Interviewer: The target is a DUF1257 domain-containing protein from Paenibacillus, possibly just one domain of it: MSHWVEKKTNFVDIETLAEACKLIGLTLTENERARGWNGNSIKAEYVIKLKGKYDIAFIQKDGRWDISADWYDGSVEKAIGKDGNNLKQAYTAAAALKVARAHGHPVEMQRTDNGEIKLVLTVGARG

The starting nanobody, numbered sequentially along its chain, is: EVQLVESGGGVVQPGGSLRLSCVASRILDDLDILAWYRQTPGNQRDWLATIFLFDLKVYADSVKGRFTVSRDNAKNTVYLQMNSLRPEDTALYYCRDYILDYWGQGTLVTVSS

Here is the predicted structure of the unmutated complex.
């Protein structure tokens, strides 16, 4: 039986989502099949291929790319966090860097010891 | 659809203060990125302030020290506190949601004696 579960996101911009995937060591691919439970698969416009049995599909709803995956064995959670939270944090970091570059803000991304992403303001000294 | 609704605009004398509100139709949290812009007729929207994830705040030089951005996630609201207002602050003020890439409808601020 299929165990596909959707998780709502605020992923609107595919370029930002692709960058977010890179930030957490994943690759967003186009127009592939995402593997699910018991040999089932779905075709999706965007997919993250994982090493285990299950892949992550992105399904567009109301202008957003929601996560659709089988969360059963924990491999998807290991890749993108509970409810996709590691990917969601990476998405906001990618969006923040894009905004910062557009306005010339000296903002950098850092990772904490527990793998969380934080932004810091880079202070330039002028003498 | 996602909606941003600005309010709090009005007519104020030079040197006065206003607090603008931007209410989102979605739940906001500390990961969200929102900004304030303003626009005068015939000009592009000018960026004023951004509140980044975890409340990192950055301001345009023209408003630094006079304007403060903040948020109250319990109310799904971002604020712009505007102090020491000047006639050149007269504009239509917009909120922008950088995560969902939406703009609000704007709220008018008029600073005149």
């Amino acid at each position: 039986m299929s165990h596909w579960v959707e998780k709502k996101t605020n992923f609107v911009d595919i370029e930002t989502l692709a960058e977010a995937c890179k930030l957490i060591g994943l690759t967003l691919t186009e127009n592939e099949r995402a593997r699910g439970w018991n040999g089932n698969s779905i075709k999706a416009e965007y997919v993250i291929k994982l090493k285990g049995k299950y892949d992550i599909a992105f399904i567009q709803k109301d202008g957003r790319w929601d996560i659709s995956a089988d969360w059963y064995d924990g491999s998807v959670e290991k890749a993108i966090g509970k409810d996709g939270n590691n990917l969601k944090q990476a998405y906001t970091a990618a969006a923040a860097l894009k905004v910062a570059r557009a306005h010339g803000h000296p903002v950098e991304m850092q990772r904490t010891d527990n793998g969380e992403i934080k932004l810091v303001l880079t202070v330039g000294a002028r003498g | 659809e996602v909606q941003l609704v600005e309010s709090g605009g009005g007519v104020v004398q030079p040197g006065g203060s206003l607090r603008l509100s931007c209410v989102a139709s979605r739940i906001l949290d500390d990961l969200d990125i929102l900004a304030w812009y303003r626009q005068t007729p015939g000009n592009q929207r000018d960026w004023l302030a951004t509140i980044f994830l975890f409340d990192l705040k950055v301001y345009a030089d023209s408003v630094k020290g006079r304007f403060t951005v903040s948020r109250d996630n319990a109310k799904n609201t971002v604020y712009l506190q505007m102090n020491s207002l000047r006639p050149e602050d007269t504009a239509l003020y917009y909120c922008r949601d950088y995560i969902l890439d939406y703009w609000g409808q704007g709220t008018l601020v008029t600073v005149s004696s």

Designer: Every structure here, and every gain, loss or tie, is a computational estimate rather than a measurement.

Interviewer: Suppose someone changes the binder's leucine 31 to phenylalanine and leucine 56 to glycine. Leu31, in CDR1, touches the target's Gln89, and Leu56, in CDR2, touches its Val107. Is that a predicted upgrade for binding?

Designer: No, a large downgrade, with no reliable docked arrangement. Glycine removes a hydrophobic side chain and phenylalanine adds bulk, so either could be responsible. The starting design remains the running best.

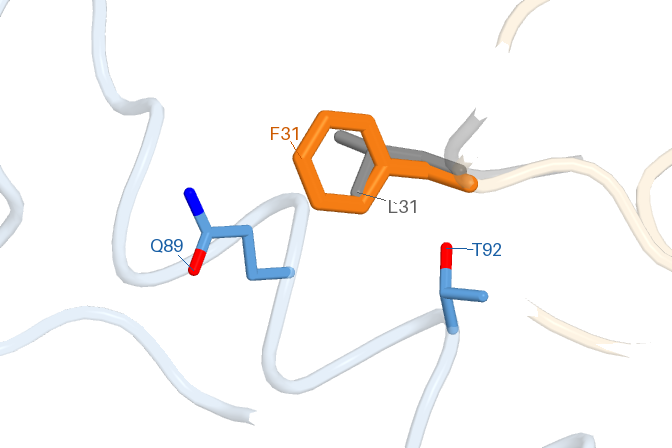
Leucine 31 to phenylalanine near the target's Gln89 and Thr92, with the old side chain gray, the new one orange and target residues blue. These views use one predicted model apiece and draw its polar contacts as dashes; a bond that most other predictions lack is treated as absent in the text.

Interviewer: The binder's Ile33, in CDR1, rests against the target's helical Thr92, Ala95 and Ala96. Is isoleucine 33 to leucine predicted to improve on the running best?

Designer: Yes, an improvement, and it carries forward. Leu33 keeps both alanines and lets go of Thr92. The binder's Ile27 gains contacts with the target's Lys8 and Arg64, plus a backbone hydrogen bond to Asn10. Moving the side chain's branch outward may suit the flat alanine patch and let CDR1 settle.

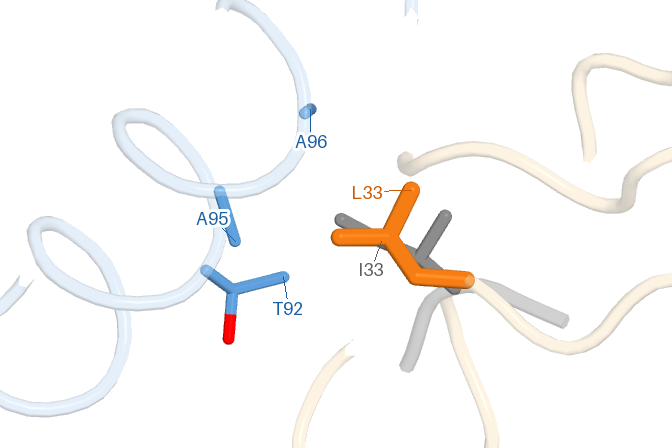
Isoleucine 33 to leucine beside the target's Thr92, Ala95 and Ala96.

Interviewer: In CDR2, Phe54 grazes the target's strand residues Ile117, Lys118 and Leu119, while Val58 meets its His105. What's the predicted verdict on phenylalanine 54 to lysine with valine 58 to isoleucine?

Designer: Favourable: binding improves, and both mutations join the running best. Lys54 forms a salt bridge with the target's Glu116, and Ile58 reaches Leu121 as well as His105. An underused ring becomes a complementary charge and a hydrophobic side chain extends further, so both plausibly help, but I can't divide the credit.

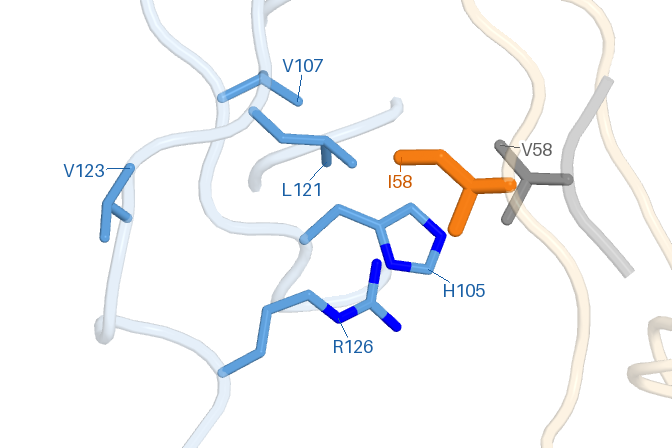
Valine 58 to isoleucine among the target's His105, Val107 and Leu121.

Interviewer: The binder's Asp29, in CDR1, hydrogen-bonds to the target's Asn10, and Leu56 now lies on its Leu119 and Leu121. Is predicted binding tighter or looser after aspartate 29 to leucine and leucine 56 to alanine?

Designer: Much looser, so neither stays. Leu29 has no lasting contact, Ala56 keeps only Leu121, and the binder's Ile27 loses its bond to Asn10. Leucine's side chain can't hydrogen-bond and alanine covers less of the hydrophobic strand, so both are suspects.

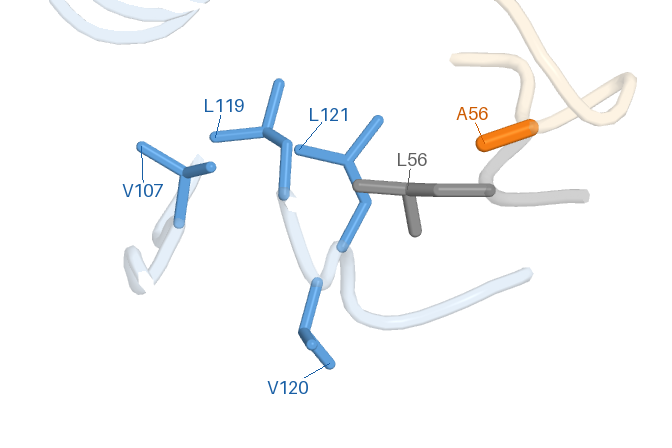
Leucine 56 to alanine near the target's Val107, Leu119 and Leu121.

Interviewer: Suppose we take isoleucine 27 to tryptophan and isoleucine 99 to threonine. The binder's Ile27 holds the target's Asn10 and Arg64, and Ile99, in CDR3, sits against its Tyr91 and Thr92. Would that be an upgrade in the predictions?

Designer: No, a steep downgrade, and the binder has no dependable placement. Tryptophan may crowd its site, or threonine may be too small and polar against the helix. The pair doesn't tell us which.

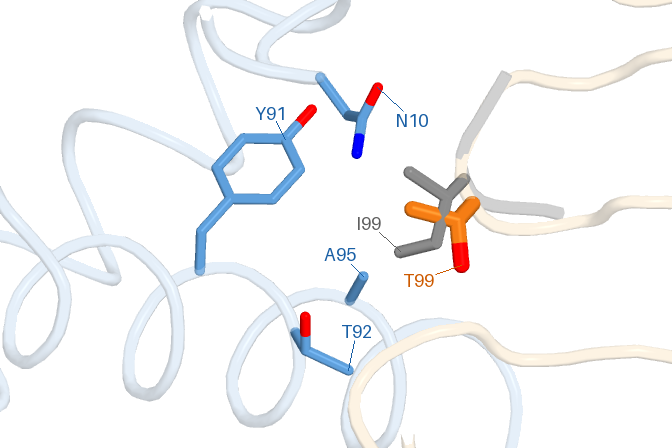
Isoleucine 99 to threonine, laid onto the earlier design's pose, near the target's Asn10, Tyr91 and Thr92.

Interviewer: Ile27's bond to the target's Asn10 comes from its backbone. Is isoleucine 27 to glycine, alone, expected to beat the running best?

Designer: No, it's a long step backward. Gly27 makes no stable contact, and the binder's Asp29 also loses its bond to Asn10. Glycine still has the backbone atoms, so I infer that the isoleucine side chain holds the loop where those bonds can form.

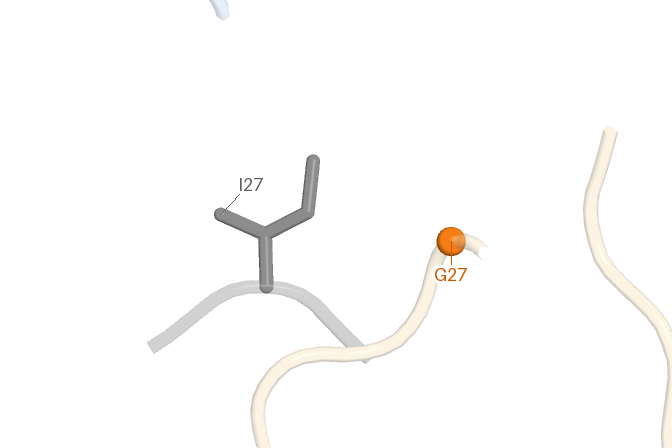
Isoleucine 27 to glycine, with the old binder laid onto the new pose and no target residue close enough to draw.

Interviewer: Leu53, in CDR2, spans the target's Thr92, Ala93 and Leu119. What's the computed verdict on leucine 53 to tyrosine?

Designer: Neutral. Binding is about unchanged, and leucine stays. Tyr53 keeps those partners and adds Ile117, but the binder's Phe52 loses Leu119. There seems to be room for a ring between helix and strand, though it may only redistribute the packing.

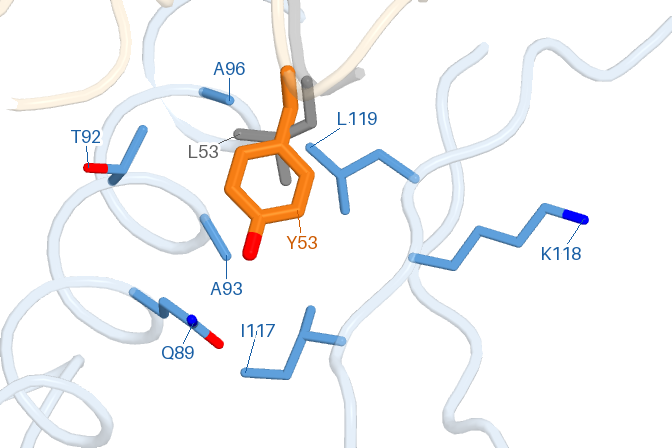
Leucine 53 to tyrosine beside the target's Thr92, Ala93, Ile117 and Leu119.

Interviewer: The binder's Tyr59, in CDR2, has no persistent partner, while Ile99 contacts the target's Tyr91 and Thr92. Tighter or looser predicted binding after tyrosine 59 to phenylalanine and isoleucine 99 to arginine?

Designer: Far looser. Phe59 remains uninvolved. Arg99 hydrogen-bonds to Thr92 but gives up Tyr91, both CDR1 bonds to the target's Asn10 disappear, and the binder's Arg26 comes close to the target's like-charged Arg64. I suspect a long, charged residue fits poorly at 99, though it isn't isolated here.

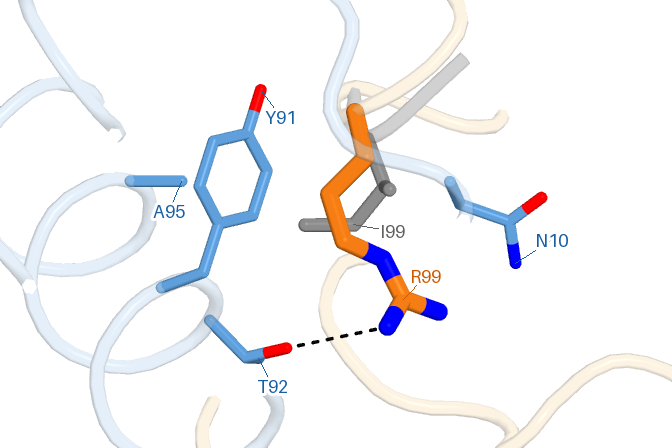
Isoleucine 99 to arginine near the target's Asn10, Tyr91 and Thr92.

Interviewer: Suppose someone swaps isoleucine 27 to valine and aspartate 29 to tryptophan. Both original residues bond to the target's Asn10, and Ile27 also touches its Arg64. Is that a modelled upgrade?

Designer: No, a major downgrade. Val27 loses steady contact, Trp29 only brushes Asn10, and the binder's Leu100 comes off Arg64. This corner probably needs a precise fit, which either a shorter side chain or a bulky ring could spoil.

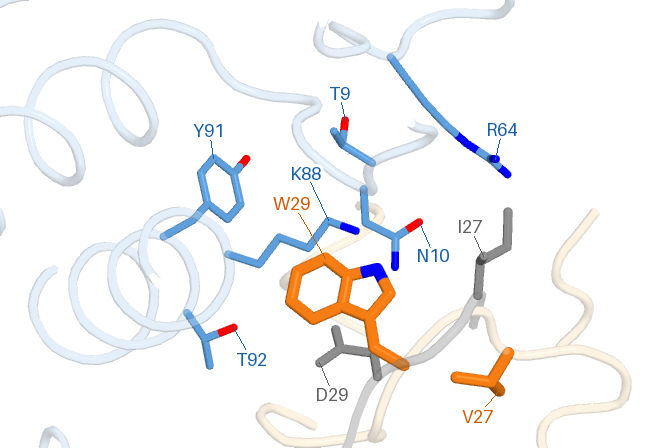
Isoleucine 27 to valine and aspartate 29 to tryptophan near the target's Asn10, Arg64 and Lys88.

Interviewer: The binder's Leu33 covers the target's Ala95 and Ala96, and Leu100, in CDR3, touches its Asn10 and Arg64. Is leucine 33 to glutamate with leucine 100 to glycine a predicted improvement?

Designer: No, a big step backward, with no trustworthy bound structure. The alanines offer glutamate no countercharge, and glycine removes the side chain at 100. Either might be enough to unseat the binder.

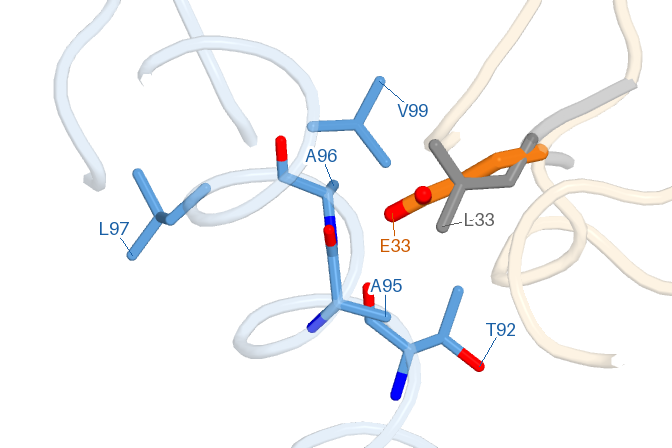
Leucine 33 to glutamate, laid onto the earlier design's pose, by the target's Ala95, Ala96 and Val99.

Interviewer: Asp32, in CDR1, just skims the target's Thr92, while Leu56 rests on its Leu119 and Leu121. What's the predicted verdict on aspartate 32 to leucine with leucine 56 to valine?

Designer: Strongly unfavourable, with weaker binding. Leu32 still only skims Thr92, and Val56 hardly reaches Leu119. The binder's Leu31 finds new contacts, but both CDR1 bonds to the target's Asn10 go. Glycine, alanine and valine at 56 all appear in poor variants, suggesting that leucine's reach matters, although each comes with another mutation.

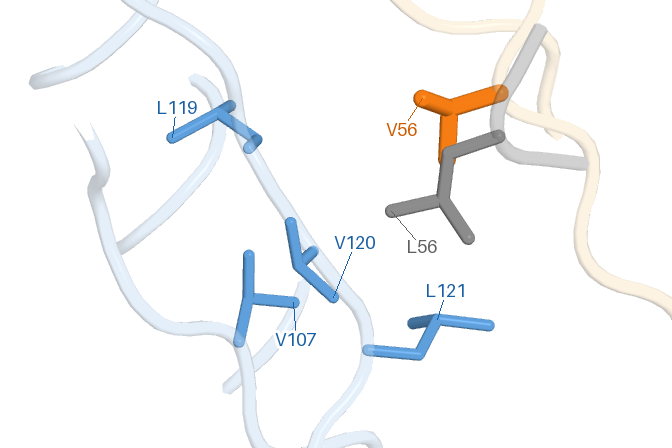
Leucine 56 to valine near the target's Val107, Leu119 and Leu121.

Interviewer: Tyr98, in CDR3, leans on the target's Val99 and hydrogen-bonds to its His103. Is binding computed to be tighter or looser after tyrosine 98 to leucine?

Designer: Looser. Leu98 keeps Val99 but can't bond to His103. The binder shifts, and CDR1 loses its bonds to the target's Asn10. Tyrosine's ring and hydroxyl probably help orient the whole binder.

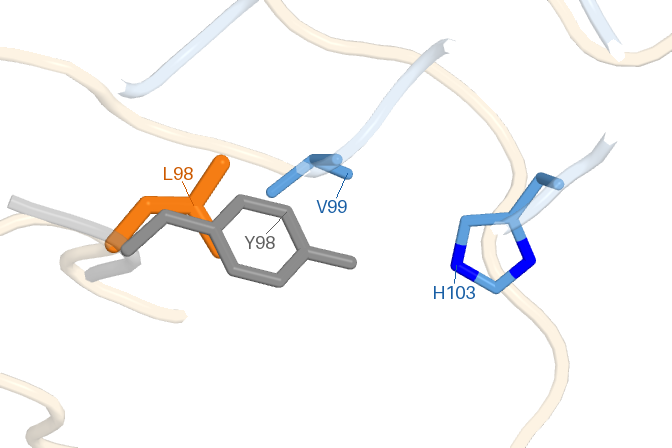
Tyrosine 98 to leucine beside the target's Val99 and His103.

Interviewer: Suppose we change the binder's isoleucine 58 to glutamine, where it touches the target's His105 and Leu121. Would you expect an upgrade for binding?

Designer: No, the prediction is a downgrade. Gln58 keeps both partners and even hydrogen-bonds to His105. However, the binder's framework Trp47 loses His103 and His105, and Phe52 loses Ala96. The new bond apparently doesn't repay the disturbed packing around it.

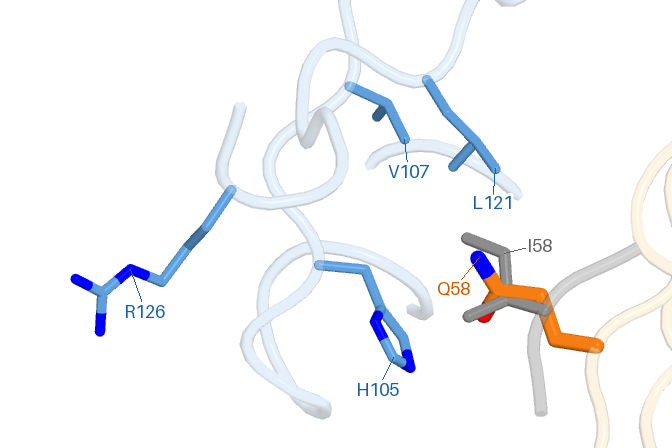
Isoleucine 58 to glutamine near the target's His105, Val107 and Leu121.

Interviewer: Leu100 sits against the target's Asn10 and Arg64. Is leucine 100 to tyrosine predicted to improve on the running best?

Designer: No, it falls far behind, and this mutation alone leaves the docking uncertain. There are no reliable contacts to explain it, but the ring may be too large for this spot.

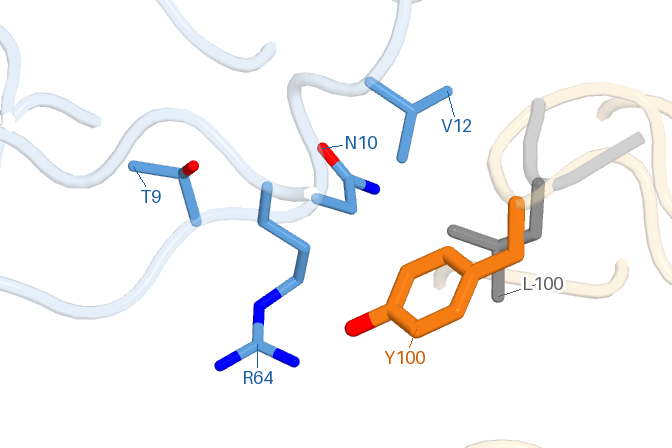
Leucine 100 to tyrosine near the target's Asn10, Val12 and Arg64.

Interviewer: The binder's Leu33 lies on the target's Ala95 and Ala96. Phe52, in CDR2, contacts its Ala96, Val99, Ala100, His105 and Leu119. What's the modelled verdict on leucine 33 to arginine with phenylalanine 52 to arginine?

Designer: Very unfavourable, and no convincing complex emerges. Both mutations put a charge against a largely nonpolar surface, which would probably mean shedding water with little in return.

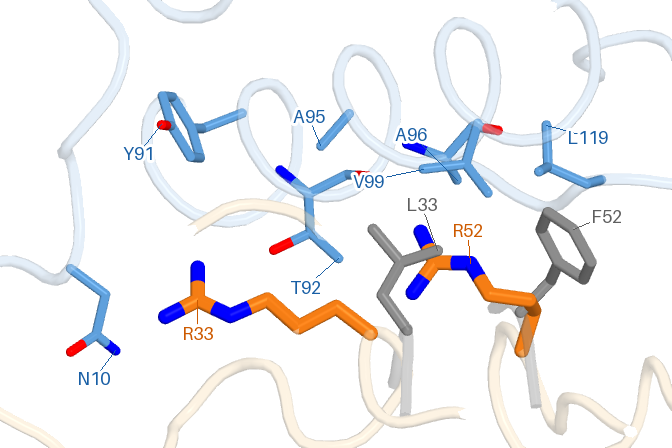
Leucine 33 to arginine and phenylalanine 52 to arginine, laid onto the earlier design's pose, near the target's Ala95, Ala96, Val99 and Leu119.

Interviewer: Phe52 occupies that same patch, while Leu34, in CDR1, has no regular target contact. Tighter or looser predicted binding after leucine 34 to methionine and phenylalanine 52 to tyrosine?

Designer: Tighter, and both enter the running best. Tyr52 keeps the target's Ala96, Val99, Ala100 and Leu119 and hydrogen-bonds to His105. The binder's Asp32 settles against Thr92, though Leu56 releases Leu121. Adding a hydroxyl while keeping the ring is the likely benefit, but Met34, which stays off the target, could contribute indirectly.

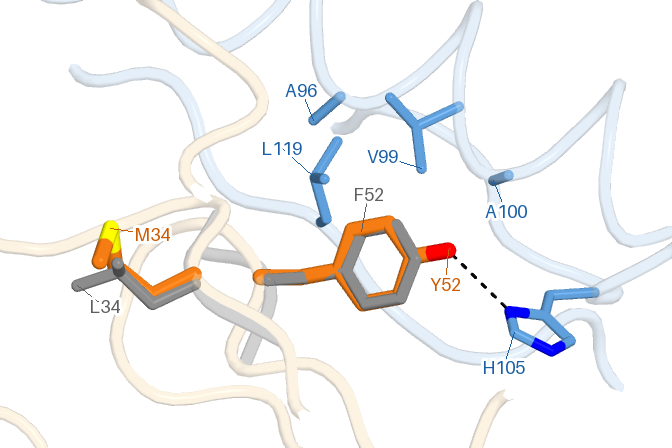
Phenylalanine 52 to tyrosine and leucine 34 to methionine, with the target's Ala96, Val99, Ala100, His105 and Leu119.

Interviewer: Suppose someone takes tyrosine 52 to phenylalanine and isoleucine 58 to arginine. Tyr52 has that bond to the target's His105, which Ile58 also touches. Is that a predicted upgrade?

Designer: No, a downgrade. Phe52 loses the hydrogen bond and Leu119, while Arg58 touches His105 and Leu121. That fits a useful hydroxyl at 52, but polar glutamine also does worse at 58, so arginine may share the blame.

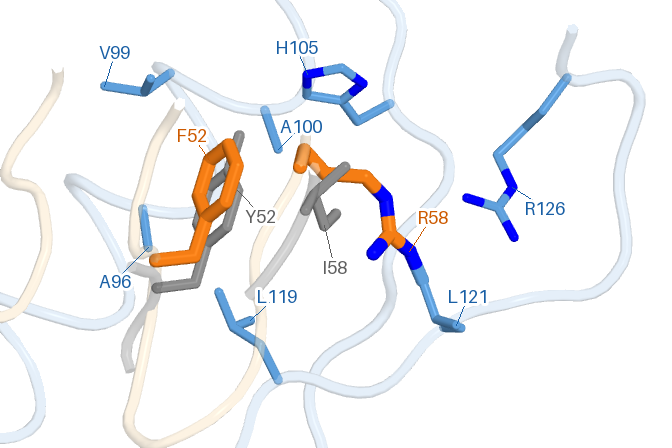
Tyrosine 52 to phenylalanine and isoleucine 58 to arginine near the target's His105, Leu119, Leu121 and Arg126.

Interviewer: Which design comes out best overall?

Designer: The one carrying Leu33, Met34, Tyr52, Lys54 and Ile58. It is predicted to bind far better than the start, with a confidently modelled interface. Its sequence is: EVQLVESGGGVVQPGGSLRLSCVASRILDDLDLMAWYRQTPGNQRDWLATIYLKDLKIYADSVKGRFTVSRDNAKNTVYLQMNSLRPEDTALYYCRDYILDYWGQGTLVTVSS

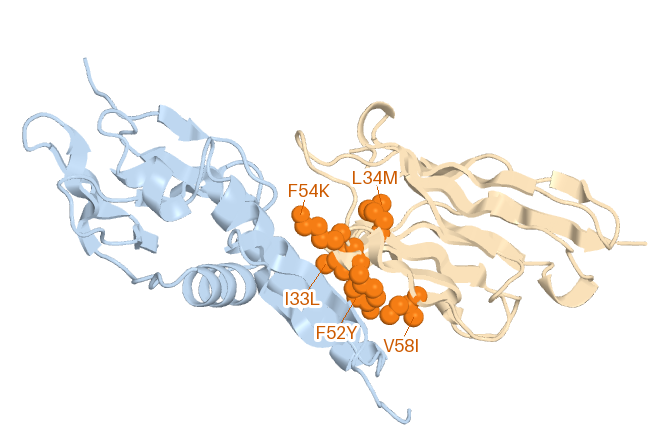
The whole final complex, with the target pale blue, the binder pale orange and the side chains that differ from the start as orange spheres.

Interviewer: What does this target want from a binder?

Designer: The predictions favor hydrophobic cover on its helix and neighbouring strands. That means Leu33 on the target's Ala95 and Ala96, Ile99 on its Tyr91 and Thr92, leucine or tyrosine at 53, and Leu56 on its Val107 and Leu119. Ile58 and Trp47 cover its His105.

Around that core, they favor well-placed polar groups: Tyr52 bonding to the target's His105, Tyr98 to its His103, and Lys54 pairing with its Glu116. The corner formed by its Asn10 and Arg64 looks especially sensitive, and is best served by Ile27, Asp29 and Leu100.

They argue against glycine at 27, tyrosine at 100, leucine at 98 and glutamine at 58. Paired mutations also suggest avoiding shorter side chains at 56 and charges at 33, 52 or 99. A new hydrogen bond appears worthwhile only when the surrounding packing survives.